# Side-chain substitutions in a nanobody directed at NusB

The target is the transcription antitermination protein NusB from Candidatus Kinetoplastibacterium: MRNAHHKGARRLARELALQGIYAWLLSGNKYKNVNEIHDDIHDNGKSNLIDNDWFKILINGVLDNHDLLCEKFTPYIDRSLDSISPVEYAILLMGSFELINHIEIPYKVTINEAVELAKSFGGTDGFKFINSVLDKLASDIRNS

The starting binder is a nanobody: EVQLVESGGGLVQAGGSLRLSCVASGITSNINVMAWYRQPPGNERDWVATIFNKYTNYADSVKGRFTVSRDNAKNTLYLQMNSLEPEDTATYYCWDLLRKIWGQGTLVTVSS

Co-folded model of the target and the binder:
Amino acid sequence: MRNAHHKGARRLARELALQGIYAWLLSGNKYKNVNEIHDDIHDNGKSNLIDNDWFKILINGVLDNHDLLCEKFTPYIDRSLDSISPVEYAILLMGSFELINHIEIPYKVTINEAVELAKSFGGTDGFKFINSVLDKLASDIRNS
Amino acid sequence: EVQLVESGGGLVQAGGSLRLSCVASGITSNINVMAWYRQPPGNERDWVATIFNKYTNYADSVKGRFTVSRDNAKNTLYLQMNSLEPEDTATYYCWDLLRKIWGQGTLVTVSS
């Protein structure tokens, strides 16, 4: 039987993947592979609490599919593109990857996790923007 | 297709300044991460600076001396380089993260 402690392992993996994607965006491909990102940003003493496989799936999925993911969610952006922060952009990339490539996860779970990341790491109203974009994308690709 | 063309390189004395330009053709999306890299002679390509909308980040070796900026109306990325040192000698490249393309490079030589 799984408890709430185990469900947190995937949330921690998403948080770590967000940090890695953010660093990748702003450090100009400084890292040569996923392990370097993992080692550089990993919080000491928390590595055993994180779903490392999920972390690697998320970060590789985003880095390998950046063009496609951006193309998929951009039509649903309804504000100035210049107003998008790197954190918001990274969350959209990761959330879109989950929506497209991990249909075994209910889309409402994926969107809720993206909104929680935006509340934790984004600006004051960034979570509303994230919710709006990902909800529209989910409607397009999950509810044909 | 998208092409990146750098310009503004040349020979300059230590302590001098140069401004590099990178003109992007075919970019119609405003969601884009652009960066400057440099390749010193005989060495690997090193990250210099990144710009995403109004957010910028710099390598420690250039912080305070170099400034990255962008003119979206002209689809042009700039690198203002001040207080140049011989160690800044390199071929400078611009990079478009979304499209994964490099420019051709522009050579900067800083003489003592």

Numbering is sequential along each chain and follows no antibody scheme. The site on NusB comprises a helical stretch at Trp24–Leu26 with the loop after it, a helical face from Leu63 to Thr74, and the segment from Leu81 to Tyr89. All structures and outcomes here are computed, and none is measured. Each step is compared with the reference, the best design up to that point.

## 1. p.Phe52Tyr and p.Leu97Ala

Together, p.Phe52Tyr and p.Leu97Ala are predicted to be strongly unfavorable for binding. In the reference, Phe52 of CDR2 rests on target Ser85, Pro86 and Tyr89, and Leu97 of CDR3 on target Trp24, Leu25 and His66. The variant cannot be placed reliably. The added hydroxyl, the lost hydrophobic bulk or both may be responsible.

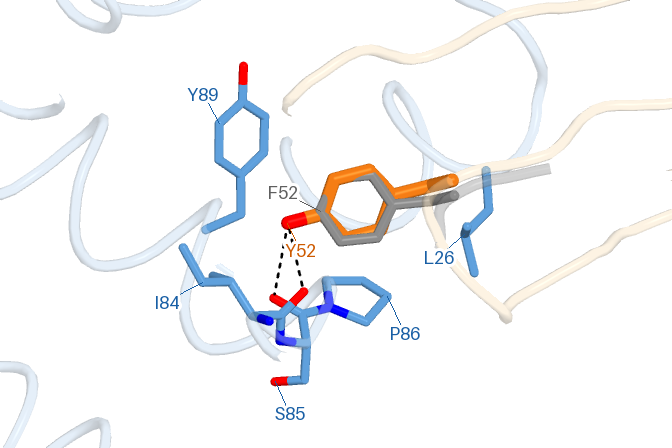
Substitution p.Phe52Tyr, with the old side chain gray, the new one orange, and target residues including Pro86 and Tyr89 blue. Throughout, dashed lines are the polar contacts of just the one model drawn; a bond that most other predictions lack is treated as absent in the text.

## 2. p.Thr50Leu and p.Tyr55Trp

For p.Thr50Leu with p.Tyr55Trp, the computed verdict is highly unfavorable. In CDR2, Thr50 normally touches target Leu26, and Tyr55 covers target Ser85 and Pro86. Both replacements are larger and could crowd the interface, but no dependable complex emerges to show this.

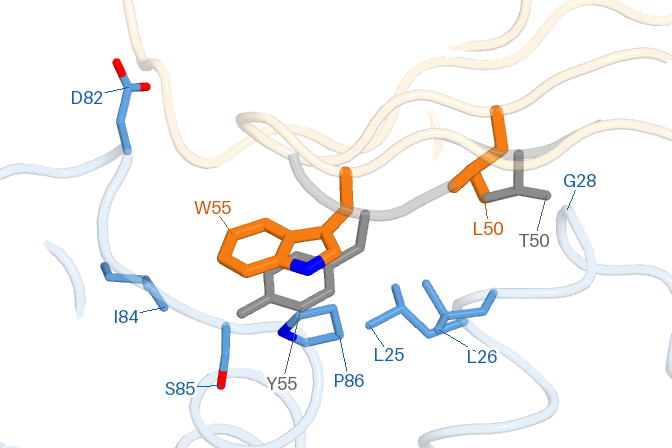
Substitutions p.Thr50Leu and p.Tyr55Trp near target Leu26, Ser85 and Pro86.

## 3. p.Lys100Gln

Predicted binding after p.Lys100Gln is much weaker, and the binder's position becomes uncertain. Lys100 of CDR3 only grazes target Leu63 and Asp64, so contacts hardly explain the loss. Its positive charge may matter beside this acidic surface.

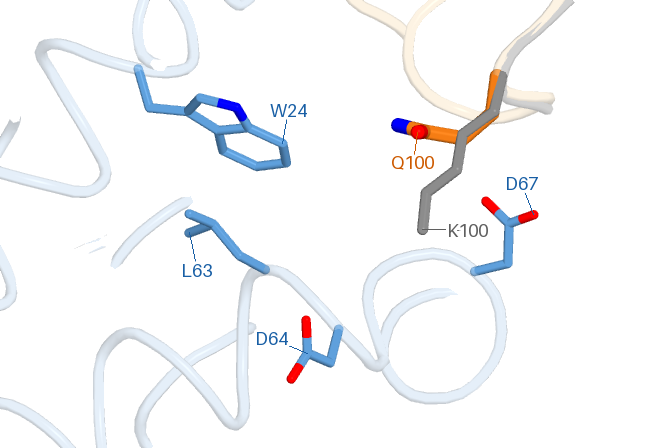
Substitution p.Lys100Gln near target Leu63, Asp64 and Asp67.

## 4. p.Lys54Ile and p.Tyr55Lys

Within CDR2, p.Lys54Ile and p.Tyr55Lys sharply disfavor modelled binding, leaving no credible arrangement. The pair removes a positive charge that brushes target Asp82 and an aromatic ring lying on target Ser85 and Pro86. Their separate costs are unknown.

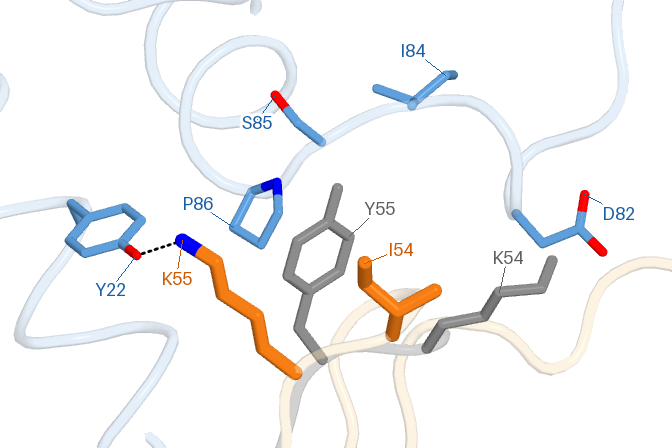
Substitutions p.Lys54Ile and p.Tyr55Lys near target Asp82, Ser85 and Pro86.

## 5. p.Leu98Arg and p.Lys100Arg

The net prediction for p.Leu98Arg with p.Lys100Arg is greatly improved binding. In CDR3, Leu98 contacts only target His66, whereas Arg98 lies along target His66, Asp67 and Cys70 and forms a salt bridge with Asp67. Arg100 turns the lysine's glancing contact into a hydrogen bond with the backbone of target Leu63.

Arginine plausibly suits this helix because its long stem can pack while its charged tip reaches carboxylate or carbonyl oxygens. The gain belongs to the pair, and both are carried into the new reference.

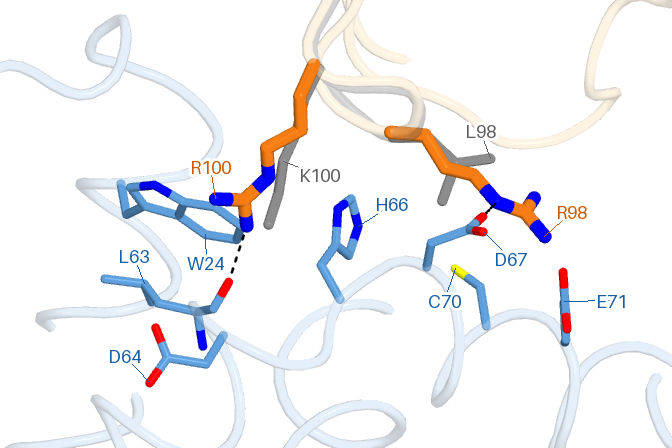
Substitutions p.Leu98Arg and p.Lys100Arg near target Leu63, His66, Asp67 and Cys70.

## 6. p.Arg98Tyr

Computation gives far weaker binding for p.Arg98Tyr. The tyrosine keeps target His66 but loses Cys70 and the Asp67 salt bridge, and binder Leu97 also leaves His66. A neutral ring appears unable to replace the charge pair.

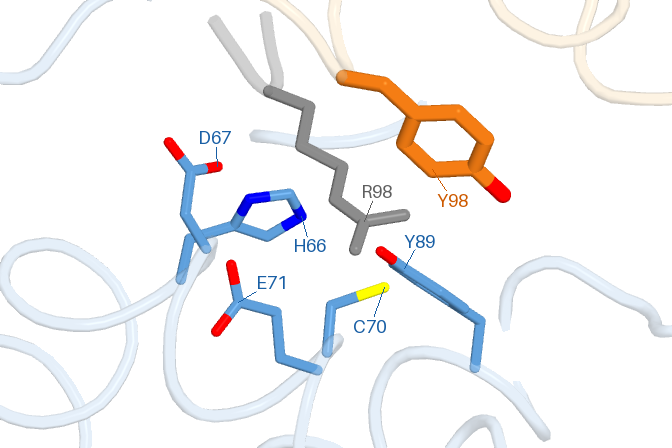
Substitution p.Arg98Tyr near target His66, Asp67 and Cys70.

## 7. p.Val33Ala

Substitution p.Val33Ala is expected to be very unfavorable for binding. Val33 of CDR1 sits against target Leu25, while alanine makes no lasting contact, and binder Leu97 loses target His66. The two missing methyl groups probably leave a gap in the hydrophobic packing.

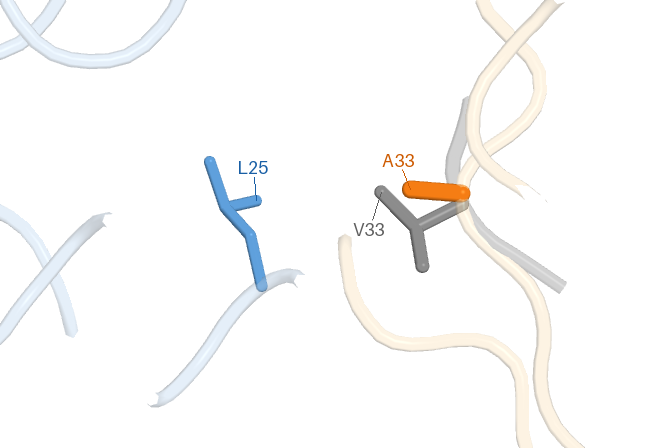
Substitution p.Val33Ala beside target Leu25.

## 8. p.Tyr55Phe and p.Arg98Tyr

For p.Tyr55Phe with p.Arg98Tyr, the modelled assessment is markedly unfavorable. Phe55 preserves the contacts with target Ser85 and Pro86. Tyr98 reaches target His66 and Cys70 but offers no salt bridge. Since p.Arg98Tyr is costly alone, this step says little about the hydroxyl of binder Tyr55.

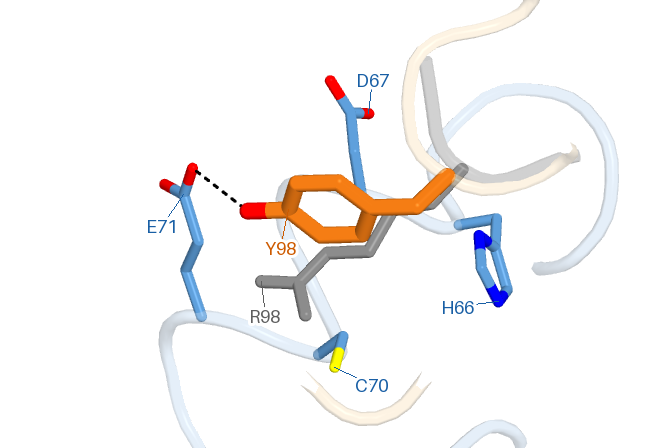
Substitution p.Arg98Tyr near target His66, Asp67 and Cys70.

## 9. p.Asn53Ser and p.Arg98Ile

After p.Asn53Ser and p.Arg98Ile, predicted binding is far weaker, with no trustworthy placement. Asn53 of CDR2 normally touches target Asp82 and hydrogen-bonds to the backbone of target Leu81 and Ile84. Serine may be too short to make both bonds, and isoleucine cannot pair with target Asp67. Either loss could contribute.

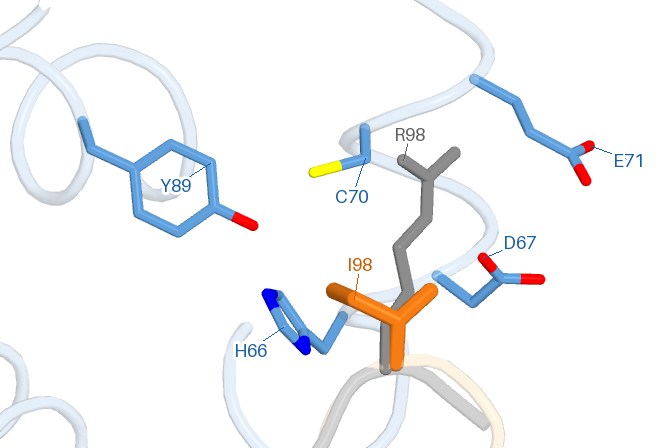
Substitution p.Arg98Ile, overlaid on the reference pose, near target His66, Asp67 and Cys70.

## 10. p.Ile31Val and p.Val33Leu

Within CDR1, p.Ile31Val and p.Val33Leu heavily disfavor computed binding, and the complex is poorly defined. Ile31 contacts target Tyr89 in the reference, and Val33 contacts target Leu25. Both positions stay hydrophobic, which suggests that exact size or branching matters at one or both.

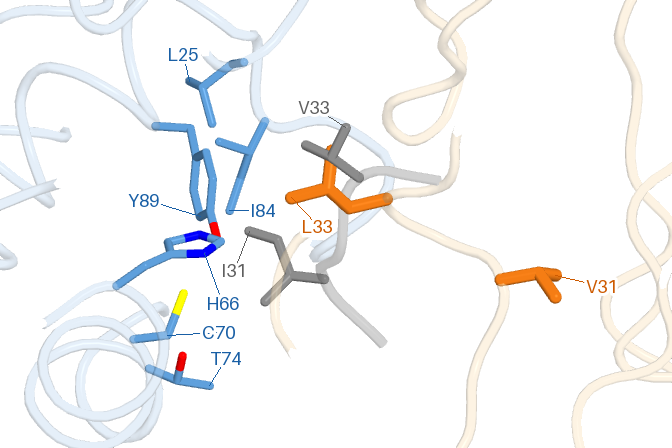
Substitutions p.Ile31Val and p.Val33Leu, overlaid on the reference pose, near target Leu25 and Tyr89.

## 11. p.Thr50Ala and p.Phe52Leu

The overall prediction for p.Thr50Ala with p.Phe52Leu is much poorer binding. Ala50 still touches target Leu26, while Leu52 retains target Pro86 and Tyr89 but loses Ser85. Two smaller side chains probably fill the interface less well, and a new hydrogen bond from binder Asn72 to target Asp82 does not compensate.

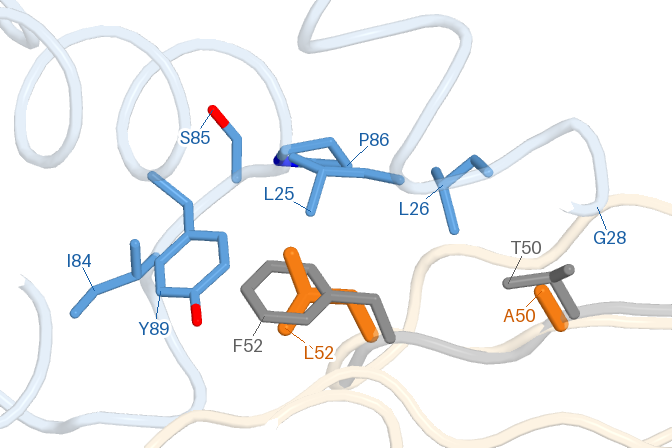
Substitutions p.Thr50Ala and p.Phe52Leu near target Leu26, Ser85, Pro86 and Tyr89.

## 12. p.Arg98Thr

Substantially weaker binding is computed for p.Arg98Thr. The short, neutral threonine reaches only target His66, again pointing to the value of the Asp67 salt bridge. Binder Thr50 gains a hydrogen bond to the backbone of target Leu26, but binder Asn30 loses target Leu81, and framework Tyr37 and Trp47 stop packing against target Gly28.

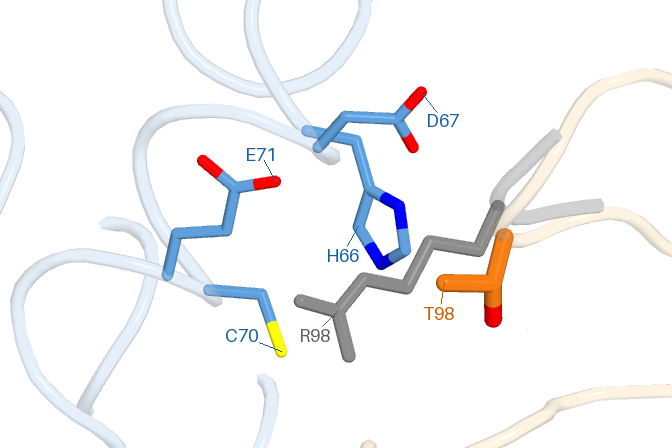
Substitution p.Arg98Thr near target His66, Asp67 and Cys70.

## 13. p.Thr50Ser

Substitution p.Thr50Ser is predicted to be roughly neutral for binding. Serine maintains the contact with target Leu26, so the threonine methyl seems dispensable. Binder Tyr37 gains a hydrogen bond to the backbone of target Asn29, while binder Asn30 loses target Leu81. The reference keeps Thr50.

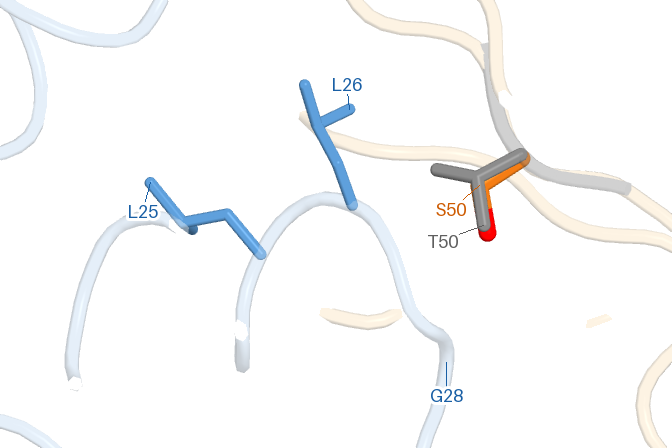
Substitution p.Thr50Ser near target Leu25, Leu26 and Gly28.

## 14. p.Phe52Leu

For p.Phe52Leu alone, the computed verdict is unfavorable. Leucine keeps target Tyr89 and picks up Leu25 but gives up Ser85 and Pro86, a surface that a flat ring probably covers better. A salt bridge between binder Arg100 and target Asp64 does not offset this. The loss is milder than in step 11, suggesting that p.Thr50Ala adds a cost there.

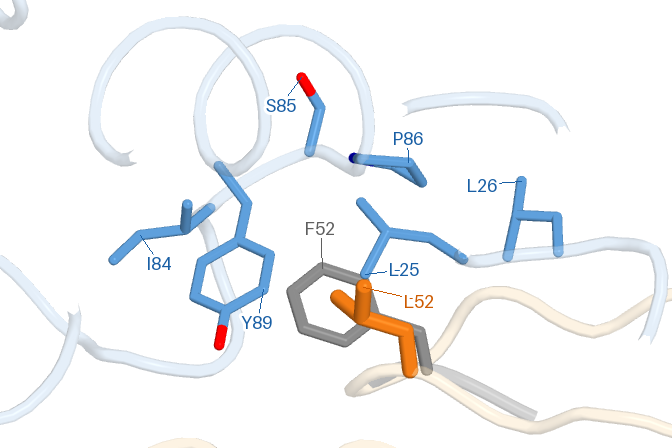
Substitution p.Phe52Leu near target Leu25, Ser85, Pro86 and Tyr89.

## 15. p.Phe52Val

Modelled binding after p.Phe52Val is much weaker, and the binder has no well-defined position. Valine is smaller than leucine and presumably even less able to span target Ser85, Pro86 and Tyr89 as phenylalanine does.

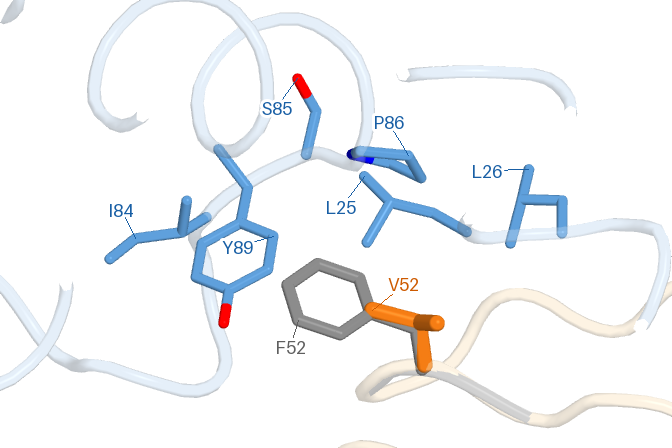
Substitution p.Phe52Val, overlaid on the reference pose, near target Ser85, Pro86 and Tyr89.

## 16. p.Asn30Leu

Within CDR1, p.Asn30Leu favors predicted binding. Asn30 touches target Leu81, yet the leucine makes no persistent contact with NusB. Contacts therefore do not explain the gain, which might reflect a change in loop conformation. Leu30 is carried into the new reference.

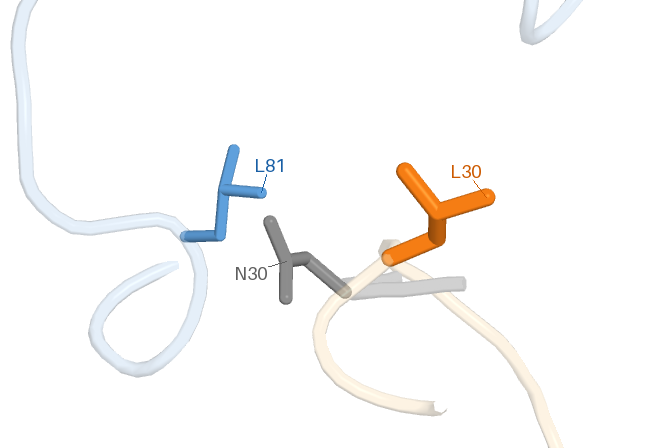
Substitution p.Asn30Leu near target Leu81.

## 17. p.Asn32Leu

The net prediction for p.Asn32Leu is far poorer binding. Asn32 of CDR1 has no stable target contact. Leucine reaches target Tyr89, but binder Ile31 loses that same residue, so the new contact seems to displace a more useful one.

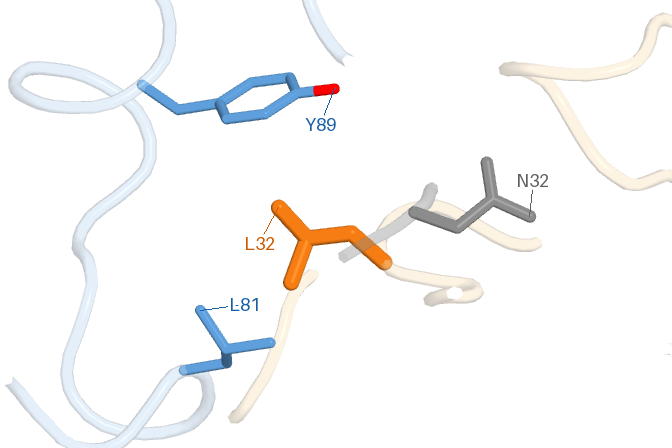
Substitution p.Asn32Leu near target Leu81 and Tyr89.

## What NusB asks of a binder

The best design combines p.Asn30Leu, p.Leu98Arg and p.Lys100Arg. It has a confidently modelled interface and is predicted to bind far better than the starting nanobody.

Its sequence is: EVQLVESGGGLVQAGGSLRLSCVASGITSLINVMAWYRQPPGNERDWVATIFNKYTNYADSVKGRFTVSRDNAKNTLYLQMNSLEPEDTATYYCWDLRRRIWGQGTLVTVSS

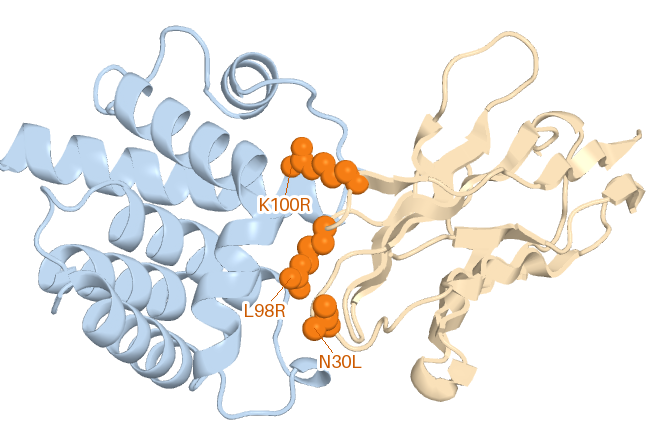
The final complex, with the target pale blue, the binder pale orange and side chains that differ from the start as orange spheres.

The predictions favor positive charge in CDR3, with Arg98 pairing with target Asp67 and Arg100 bonding to the backbone of target Leu63. They also favor closely fitted hydrophobic groups: binder Val33 and Leu97 against target Leu25, binder Ile31 against target Tyr89, and the Phe52 ring across target Ile84, Ser85, Pro86 and Tyr89. Binder position 50 accepts threonine or serine beside target Leu26, and leucine is preferred to asparagine at binder position 30 for reasons that remain unclear.

The modelled interface also rests on binder Tyr55 over target Pro86, on hydrogen bonds from binder Asn53 and Asn57 to the target backbone, and on framework Tyr37 and Trp47 at target Gly28, although none is tested alone. In the binder, the predictions argue against neutral residues at 98 or 100, smaller side chains at 33 or 52, and a leucine at 32 that competes with Ile31.